The target is a DUF6894 domain-containing protein from Sphingomonadales, and the binder is a three-helix minibinder.

Target sequence: MARYNIELRTESRVSETLQVEKADLTELRIEVARFVGDLLKDHANQIWIDEDWRVDVTDQTGLILYVMQITATNSAATAPLRR

Starting binder sequence: PSRFERRIRRGERLVRRGIRRLPERQREEYVKNLEKYIRLIRRVDEEIQQLEQLAAQGINAEKARQNIEVLENLGDKLEQKANQVEREIRQLLQ

The two are predicted to dock like this:
Amino acid sequence: MARYNIELRTESRVSETLQVEKADLTELRIEVARFVGDLLKDHANQIWIDEDWRVDVTDQTGLILYVMQITATNSAATAPLRR
Amino acid sequence: PSRFERRIRRGERLVRRGIRRLPERQREEYVKNLEKYIRLIRRVDEEIQQLEQLAAQGINAEKARQNIEVLENLGDKLEQKANQVEREIRQLLQ
């Protein structure tokens, strides 16, 4: 069992950190995916305001294991609706 | 020069051309996407520079180098996205 940190960083200053203990990297990746899914569900509109989120996964020493970049982009088709 | 400096400069030049030459609809769709990827690459590049300073001080230098490698991989993926958008902008400018 090893301990990991999952941290969300955004421009809007939403910062969330989750600490998890997992036996292997496969279990860790599943938990990261669940964390991201919960964030998107709980902050359903915020990604459209921030337009990008970054999730860092680190071990106890601060080594970065995974980085996930999530980007939301408007198309030109929606420009009249946003004005 | 920093790891992604040349890439950032190239992107910035094309953004300026796109703003100058393309109509608003194409700017909103293509130029803003390129600006976004260039901004993300710049953030990664700045984080790498901070880690390089730590490594030069000798404290946790191996961890800093390992983190730099992860960040360089992220930067490379962002470059691939930026390259795709750049190709589209260059086609529109021709």

Every structure and every change in binding described here comes from a computational model scoring predicted interfaces, not from measurement.

### Round 1: E24R + R43Q + E47A + K63P

Four substitutions go into the starting design, the first running best: E24R in a loop, R43Q and E47A on helix 2, and K63P on helix 3. Together they are predicted to bind worse, so the starting design stays. In it, the binder's R43 pairs with the target's acidic E11 and D52, E47 pairs with R9 and R54, and K63 hydrogen-bonds to the backbone of T61. The variant has no reliable modelled pose to compare. Removing charges that face opposite charges probably hurts, but the four effects cannot be separated.

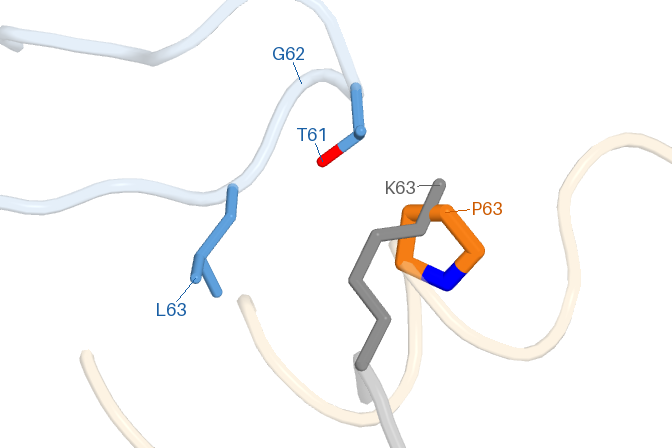
Close-up of K63P near the target's T61, G62 and L63, with the old side chain gray, the new one orange and the target's residues blue. Throughout, dashed lines are the polar contacts of just the one model drawn; the text follows the consensus of the predictions, so the two can differ.

### Round 2: K81Q

This round makes a single substitution, K81Q, near the end of helix 3. It outperforms the running best in silico and replaces it. Neither side chain has a steady contact with the target, so direct contact does not explain the gain. Elsewhere, the binder's E29 now reaches the target's A79, Y30 reaches A76, and N33 hydrogen-bonds to the backbone of N74, while R25 loses A76. Whether those small shifts cause the improvement is uncertain.

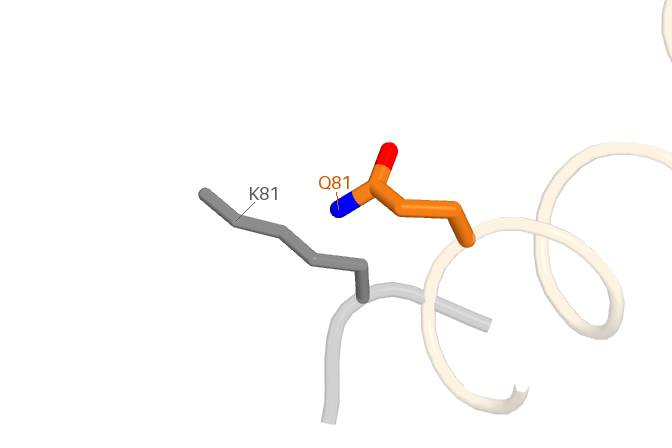
Close-up of K81Q, with no target residue close enough to be drawn.

### Round 3: E47W + N67Y + L71Y

Here three larger aromatic residues enter: E47W on helix 2, with N67Y and L71Y on helix 3. The variant ranks far lower than the running best, which is kept. Beforehand, the binder's E47 pairs with the target's R9 and R54, N67 hydrogen-bonds to the backbone of G62 and I64, and L71 rests against I64. No dependable pose emerges afterward. The added bulk may not fit, though the combination hides which residue matters most.

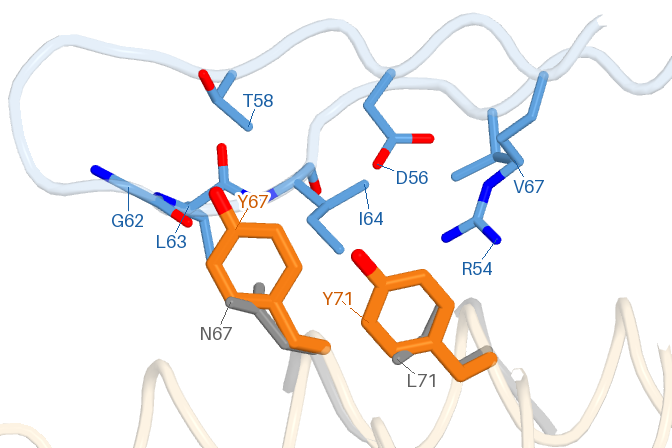
Close-up of N67Y and L71Y, laid onto the earlier design's pose, near the target's G62, L63, I64 and V67.

### Round 4: Q66L

Q66L, on helix 3, is the only substitution. It ranks level with the running best, which stays in place. Both the old glutamine and the new leucine sit against the target's L63. Leucine suits a greasy neighbor, but no predicted gain follows. Elsewhere, the binder's K36 gains a hydrogen bond to the target's T73 and E29 loses contact with A79.

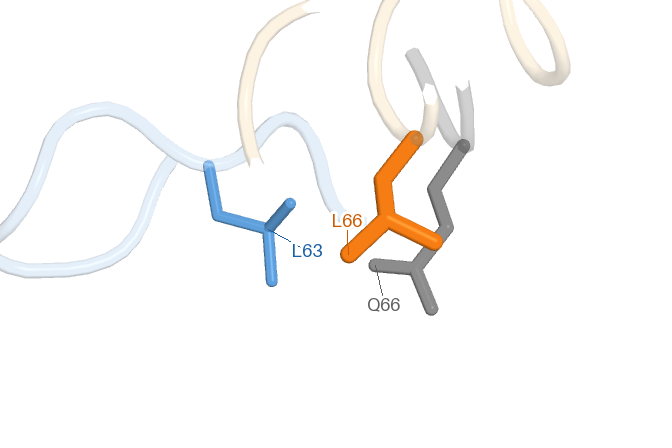
Close-up of Q66L beside the target's L63.

### Round 5: N33S + R43L + V44K

All three substitutions fall on helix 2: N33S, R43L and V44K. The trio is predicted to diminish binding greatly, and the running best is unchanged. In that design, the binder's N33 touches the target's T73 and hydrogen-bonds to the backbone of N74, while R43 and V44 only graze E11 and R54. The variant's pose is unreliable. One plausible problem is V44K, which puts a positive charge near the target's positive R54, but the round does not isolate it.

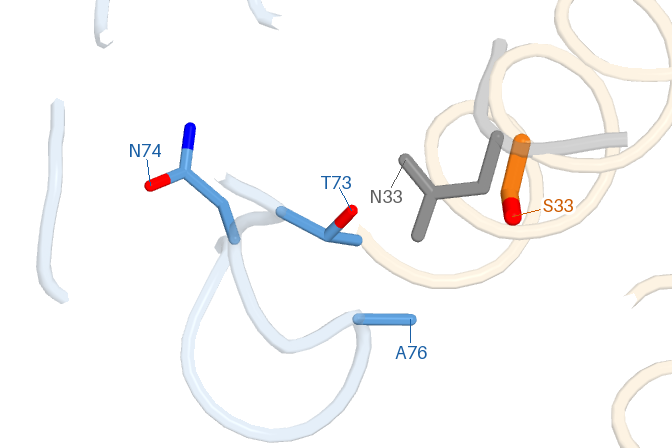
Close-up of N33S near the target's T73, N74 and A76.

### Round 6: L40V

Round 6 changes one helix 2 residue, L40V. The variant underperforms in silico, and the running best carries on. The binder's L40 lies against the target's D52 and Q69; V40 keeps D52 but loses Q69. Valine is smaller than leucine, so the likely cause is lost reach.

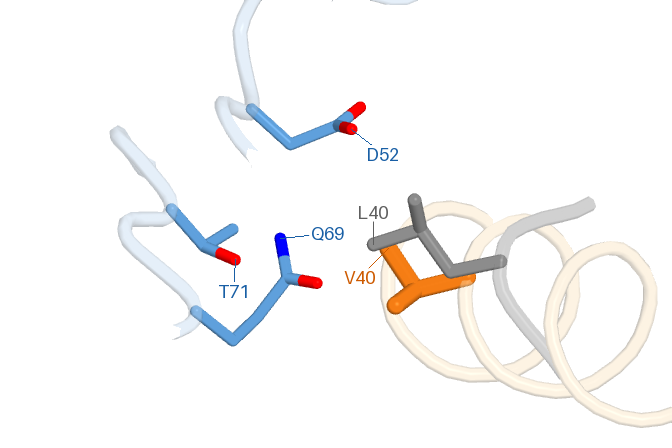
Close-up of L40V near the target's D52, Q69 and T71.

### Round 7: V15I + Y37F + L74V + L78Y

Four substitutions arrive together: V15I on helix 1, Y37F on helix 2, and L74V and L78Y on helix 3. The set is predicted to bind better and becomes the running best. The binder's Y78 hydrogen-bonds to the target's D52, where L78 only grazes Q69. V74 trades contact with R54 for V67 and Q69, and F37 settles against T71. I15 has no steady target contact. Tyrosine's polar group plausibly helps beside an aspartate, but credit belongs to the set.

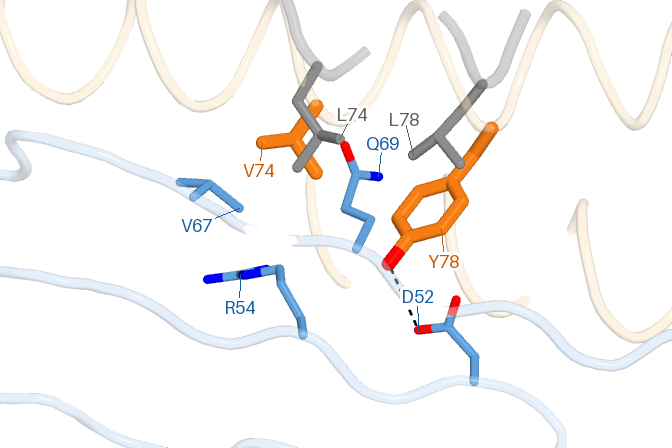
Close-up of L74V and L78Y near the target's D52, R54, V67 and Q69.

### Round 8: Q66A + V70T + V74L + Y78L

This round places four substitutions on helix 3: Q66A, V70T, V74L and Y78L. They produce a predicted loss, leaving the running best as it was. The binder's A66 hardly meets the target's L63, and L78 gives up the hydrogen bond to D52. T70 still rests against I64, while L74 swaps Q69 for R54. Smaller or nonpolar side chains may serve these two weakened contacts poorly, though no single change can be blamed.

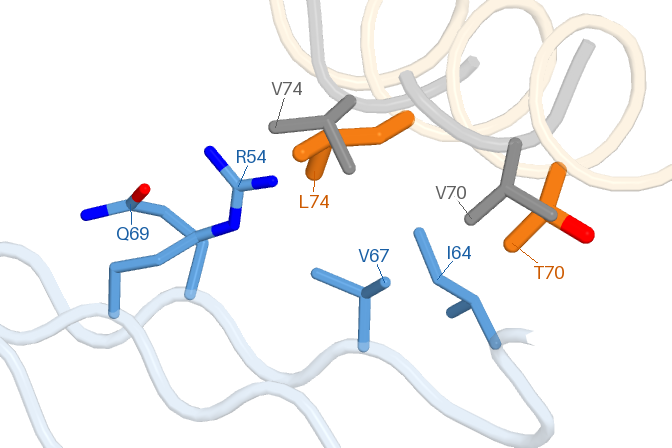
Close-up of V70T and V74L near the target's R54, I64, V67 and Q69.

### Round 9: N67V

The sole substitution is N67V, on helix 3. It is predicted to bind far worse, and the running best remains. The binder's N67 makes side-chain hydrogen bonds to the backbone of the target's G62 and I64, and touches L63 and I64. V67 retains only I64. Valine's side chain cannot form hydrogen bonds, which is the likeliest explanation for so large a drop.

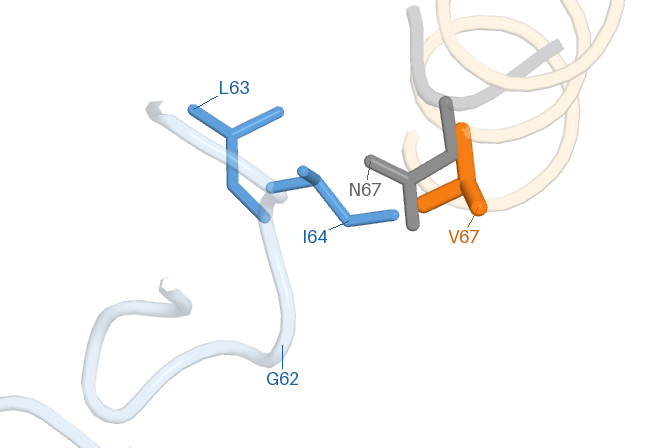
Close-up of N67V near the target's G62, L63 and I64.

### Round 10: R25Y + Y30H + F37Y + R43K

R25Y sits in a loop, while Y30H, F37Y and R43K sit on helix 2. The combination ranks lower than the running best, which is retained. The binder's Y25 loses the target's P80, and H30 loses A76. Y37 still meets T71, and K43 still hydrogen-bonds to the backbone of T10, adding E11. The lost contacts at the alanine- and proline-rich stretch may outweigh what R43K preserves.

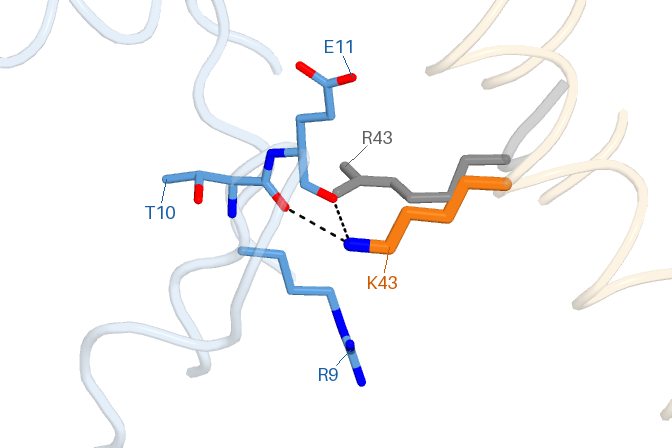
Close-up of R43K near the target's R9, T10 and E11.

### Round 11: R7A + V74L + Y78L + Q81K

R7A on helix 1 joins V74L, Y78L and Q81K on helix 3. The variant underperforms the running best by a wide margin in silico and is set aside. The binder's L78 again loses its hydrogen bond to the target's D52, and L74 keeps V67 but not Q69. Neither A7 nor K81 has a steady target contact. Losing tyrosine's polar group may contribute, but the contacts alone do not account for the size of the drop.

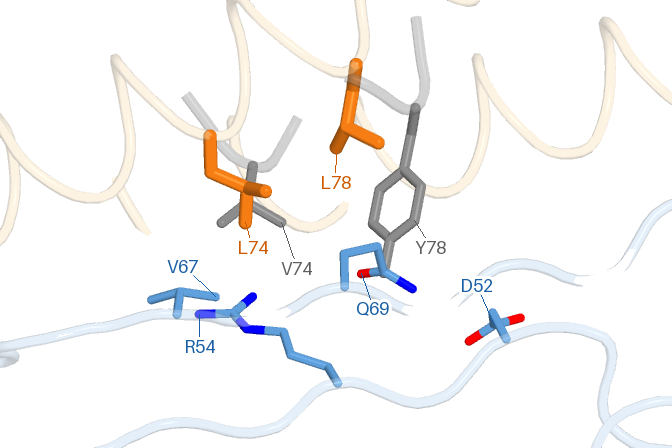
Close-up of V74L and Y78L near the target's D52, R54, V67 and Q69.

### Round 12: Y30R + F37Q + L40R + V70Y

Three substitutions lie on helix 2, Y30R, F37Q and L40R, and one on helix 3, V70Y. Predicted binding falls sharply, so the running best holds. The whole modelled pose shifts. The binder's R40 gains hydrogen bonds to the backbone of the target's D50 and D52, but R30 and Q37 lose A76 and T71, and Y70 moves from I64 to V67. Polar replacements for nonpolar contacts are a plausible cost, despite the new hydrogen bonds.

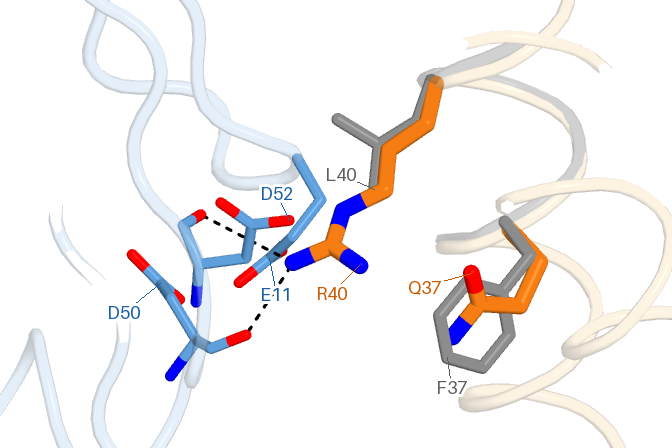
Close-up of F37Q and L40R near the target's E11, D50 and D52, with the old binder laid onto the new pose.

### Round 13: V44T

V44T, on helix 2, stands alone. Its predicted binding is essentially unchanged, and the running best is not replaced. Both side chains only graze the target's R54, so a similar-sized swap probably has little to alter. The binder's E29 does lose its salt bridge with the target's R82, without a visible penalty in rank.

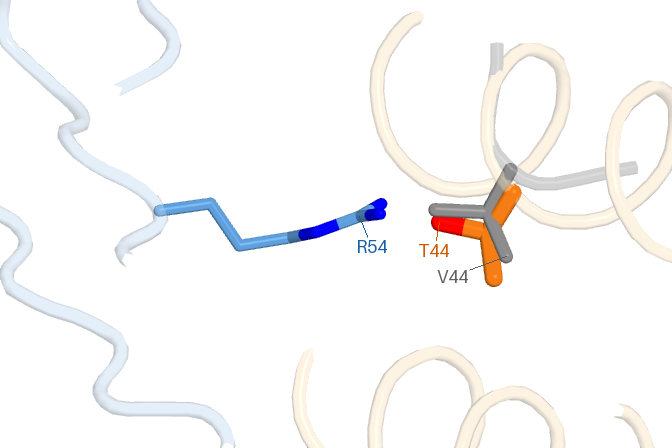
Close-up of V44T near the target's R54.

### Round 14: Q84E

Q84E changes one residue on helix 3. It ranks on a par with the running best, which is kept. Neither glutamine nor glutamate has a steady target contact, so the added negative charge probably sits too far away to matter.

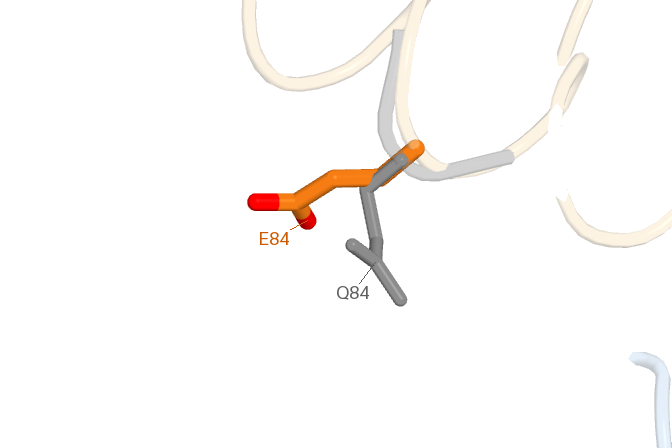
Close-up of Q84E, with no target residue close enough to be drawn.

### Round 15: R39F + L40E + E47L

This round combines R39F, L40E and E47L, all on helix 2. A large predicted loss follows, and the running best stands. There, the binder's R39 pairs with the target's E11, L40 touches E11 and D52, and E47 pairs with R54. The variant lacks a trustworthy pose. Two salt-bridge partners disappear and a negative charge arrives near acidic residues, a likely but unseparated set of faults.

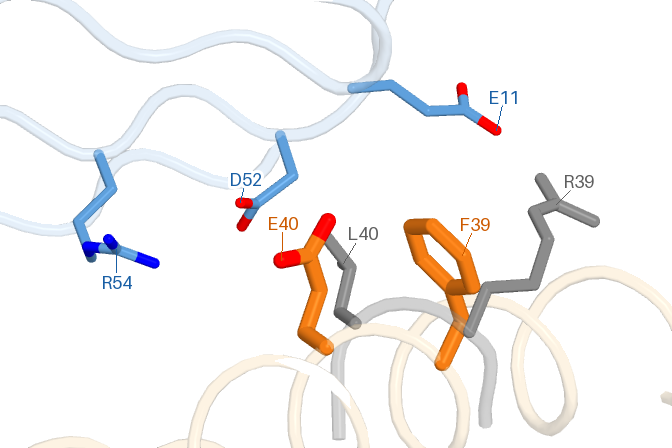
Close-up of R39F and L40E near the target's E11, D52 and R54.

### Round 16: I38L + Q66L + L71V

I38L on helix 2 combines with Q66L and L71V on helix 3. The variant outperforms in silico and is the new running best. The binder's L66 rests on the target's L63, as Q66 does; V71 only grazes R54 and I64; L38 has no steady target contact. V74 gains contact with R54. The contacts do not clearly explain the improvement, and Q66L alone was neutral in an earlier background.

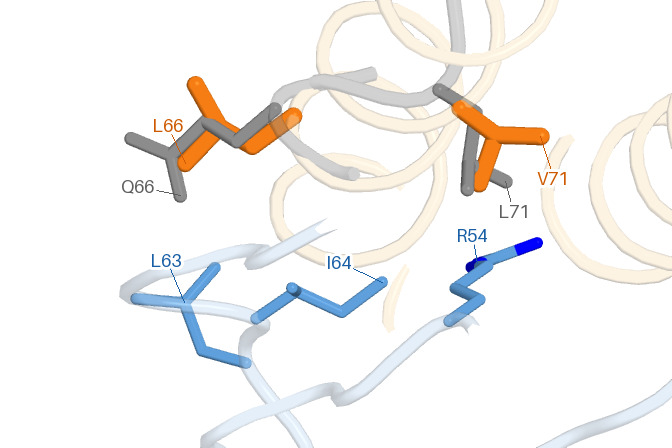
Close-up of Q66L and L71V near the target's R54, L63 and I64.

### Round 17: P1M + K36Q + R43Q + N67Q

P1M lies in a loop, K36Q and R43Q on helix 2, and N67Q on helix 3. Together they are predicted to bind far worse, and the running best is untouched. The binder's Q43 and Q67 keep their predecessors' listed contacts, while Q36 trades the target's E51 for the backbone of D50. E29 loses its links to N74 and R82. Removing two positive charges near acidic residues may contribute, but the local contacts leave much unexplained.

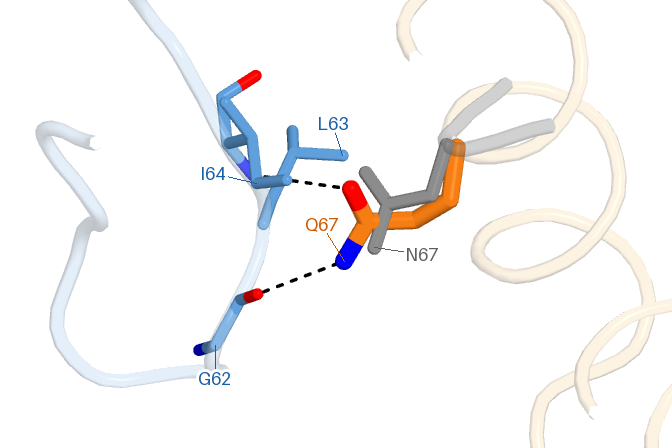
Close-up of N67Q near the target's G62, L63 and I64.

### Round 18: Q26E + Y30F + L40M + N67Q

Q26E in a loop meets Y30F and L40M on helix 2 and N67Q on helix 3. The variant ranks far below the running best, which persists. The binder's E26 loses a hydrogen bond to the backbone of the target's A77, M40 loses D52, and Q67 loses its hydrogen bond to the backbone of G62. F30 still meets A76. Fewer polar contacts plausibly weaken the modelled interface, with no single culprit identifiable.

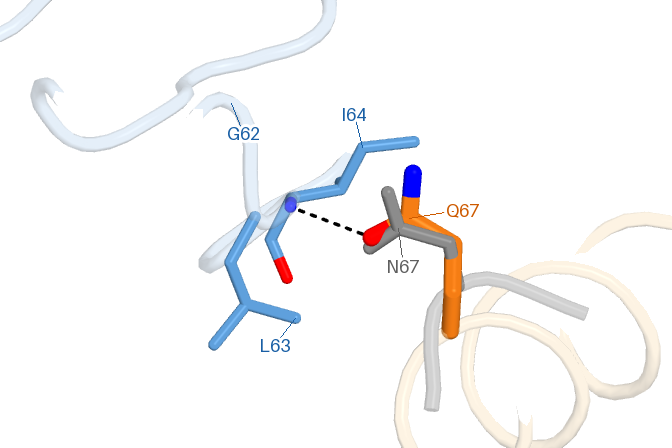
Close-up of N67Q near the target's G62, L63 and I64, in this round's variant.

### Round 19: Q26R + E29Y + Y78K

Q26R is in a loop, E29Y on helix 2 and Y78K on helix 3. The trio is predicted to diminish binding, so the running best does not change. The binder's K78 forms a salt bridge with the target's D52, yet Y29 gives up the one E29 makes with R82, and R26 loses P80 and the backbone of A77. Tyrosine cannot replace glutamate's negative charge, a probable part of the loss.

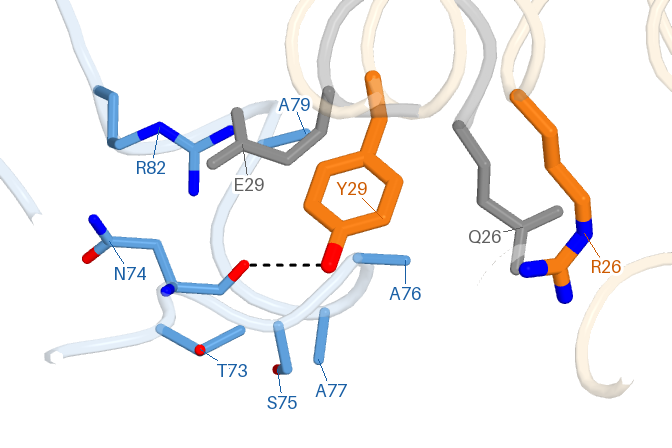
Close-up of Q26R and E29Y near the target's N74, A76, A77, A79 and R82.

### What this target wants from a binder

The overall best is the round 16 design, which ranks far higher in silico than the start. It carries V15I, Y37F, I38L, Q66L, L71V, L74V, L78Y and K81Q.

Final binder sequence: PSRFERRIRRGERLIRRGIRRLPERQREEYVKNLEKFLRLIRRVDEEIQQLEQLAAQGINAEKARLNIEVVENVGDKYEQQANQVEREIRQLLQ

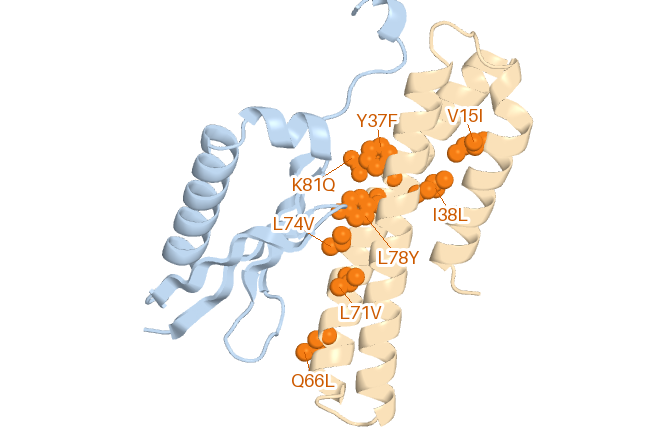
The whole final complex, with the target pale blue, the binder pale orange and the side chains that differ from the start as orange spheres.

The predictions favor asparagine at binder position 67, hydrogen-bonding to the backbone of the target's G62 and I64. Valine alone costs heavily there; tyrosine and glutamine appear only in losing combinations. At 40, leucine suits the spot by E11 and D52: valine alone is worse, and the sets with arginine, glutamate or methionine also lose.

Other lessons are less certain because changes came together. The predictions favor positive R39 and R43 near the target's acidic E11, and negative E47 and E29 facing R54 and R82. Tyrosine at 78 suits D52, and nonpolar residues suit 66 and 70, beside L63 and I64. Y30 and F37 sit well against A76 and T71, while Q26 serves the backbone of A77.

Away from steady contact, K81Q alone helps for no clear reason, while V44T and Q84E change little. What the predictions disfavor is stripping or reversing charges that face opposite charges, shrinking L40, and giving up N67's hydrogen bonds. A new contact does not guarantee a better rank: R40 and K78 both gain polar contacts in variants that lose.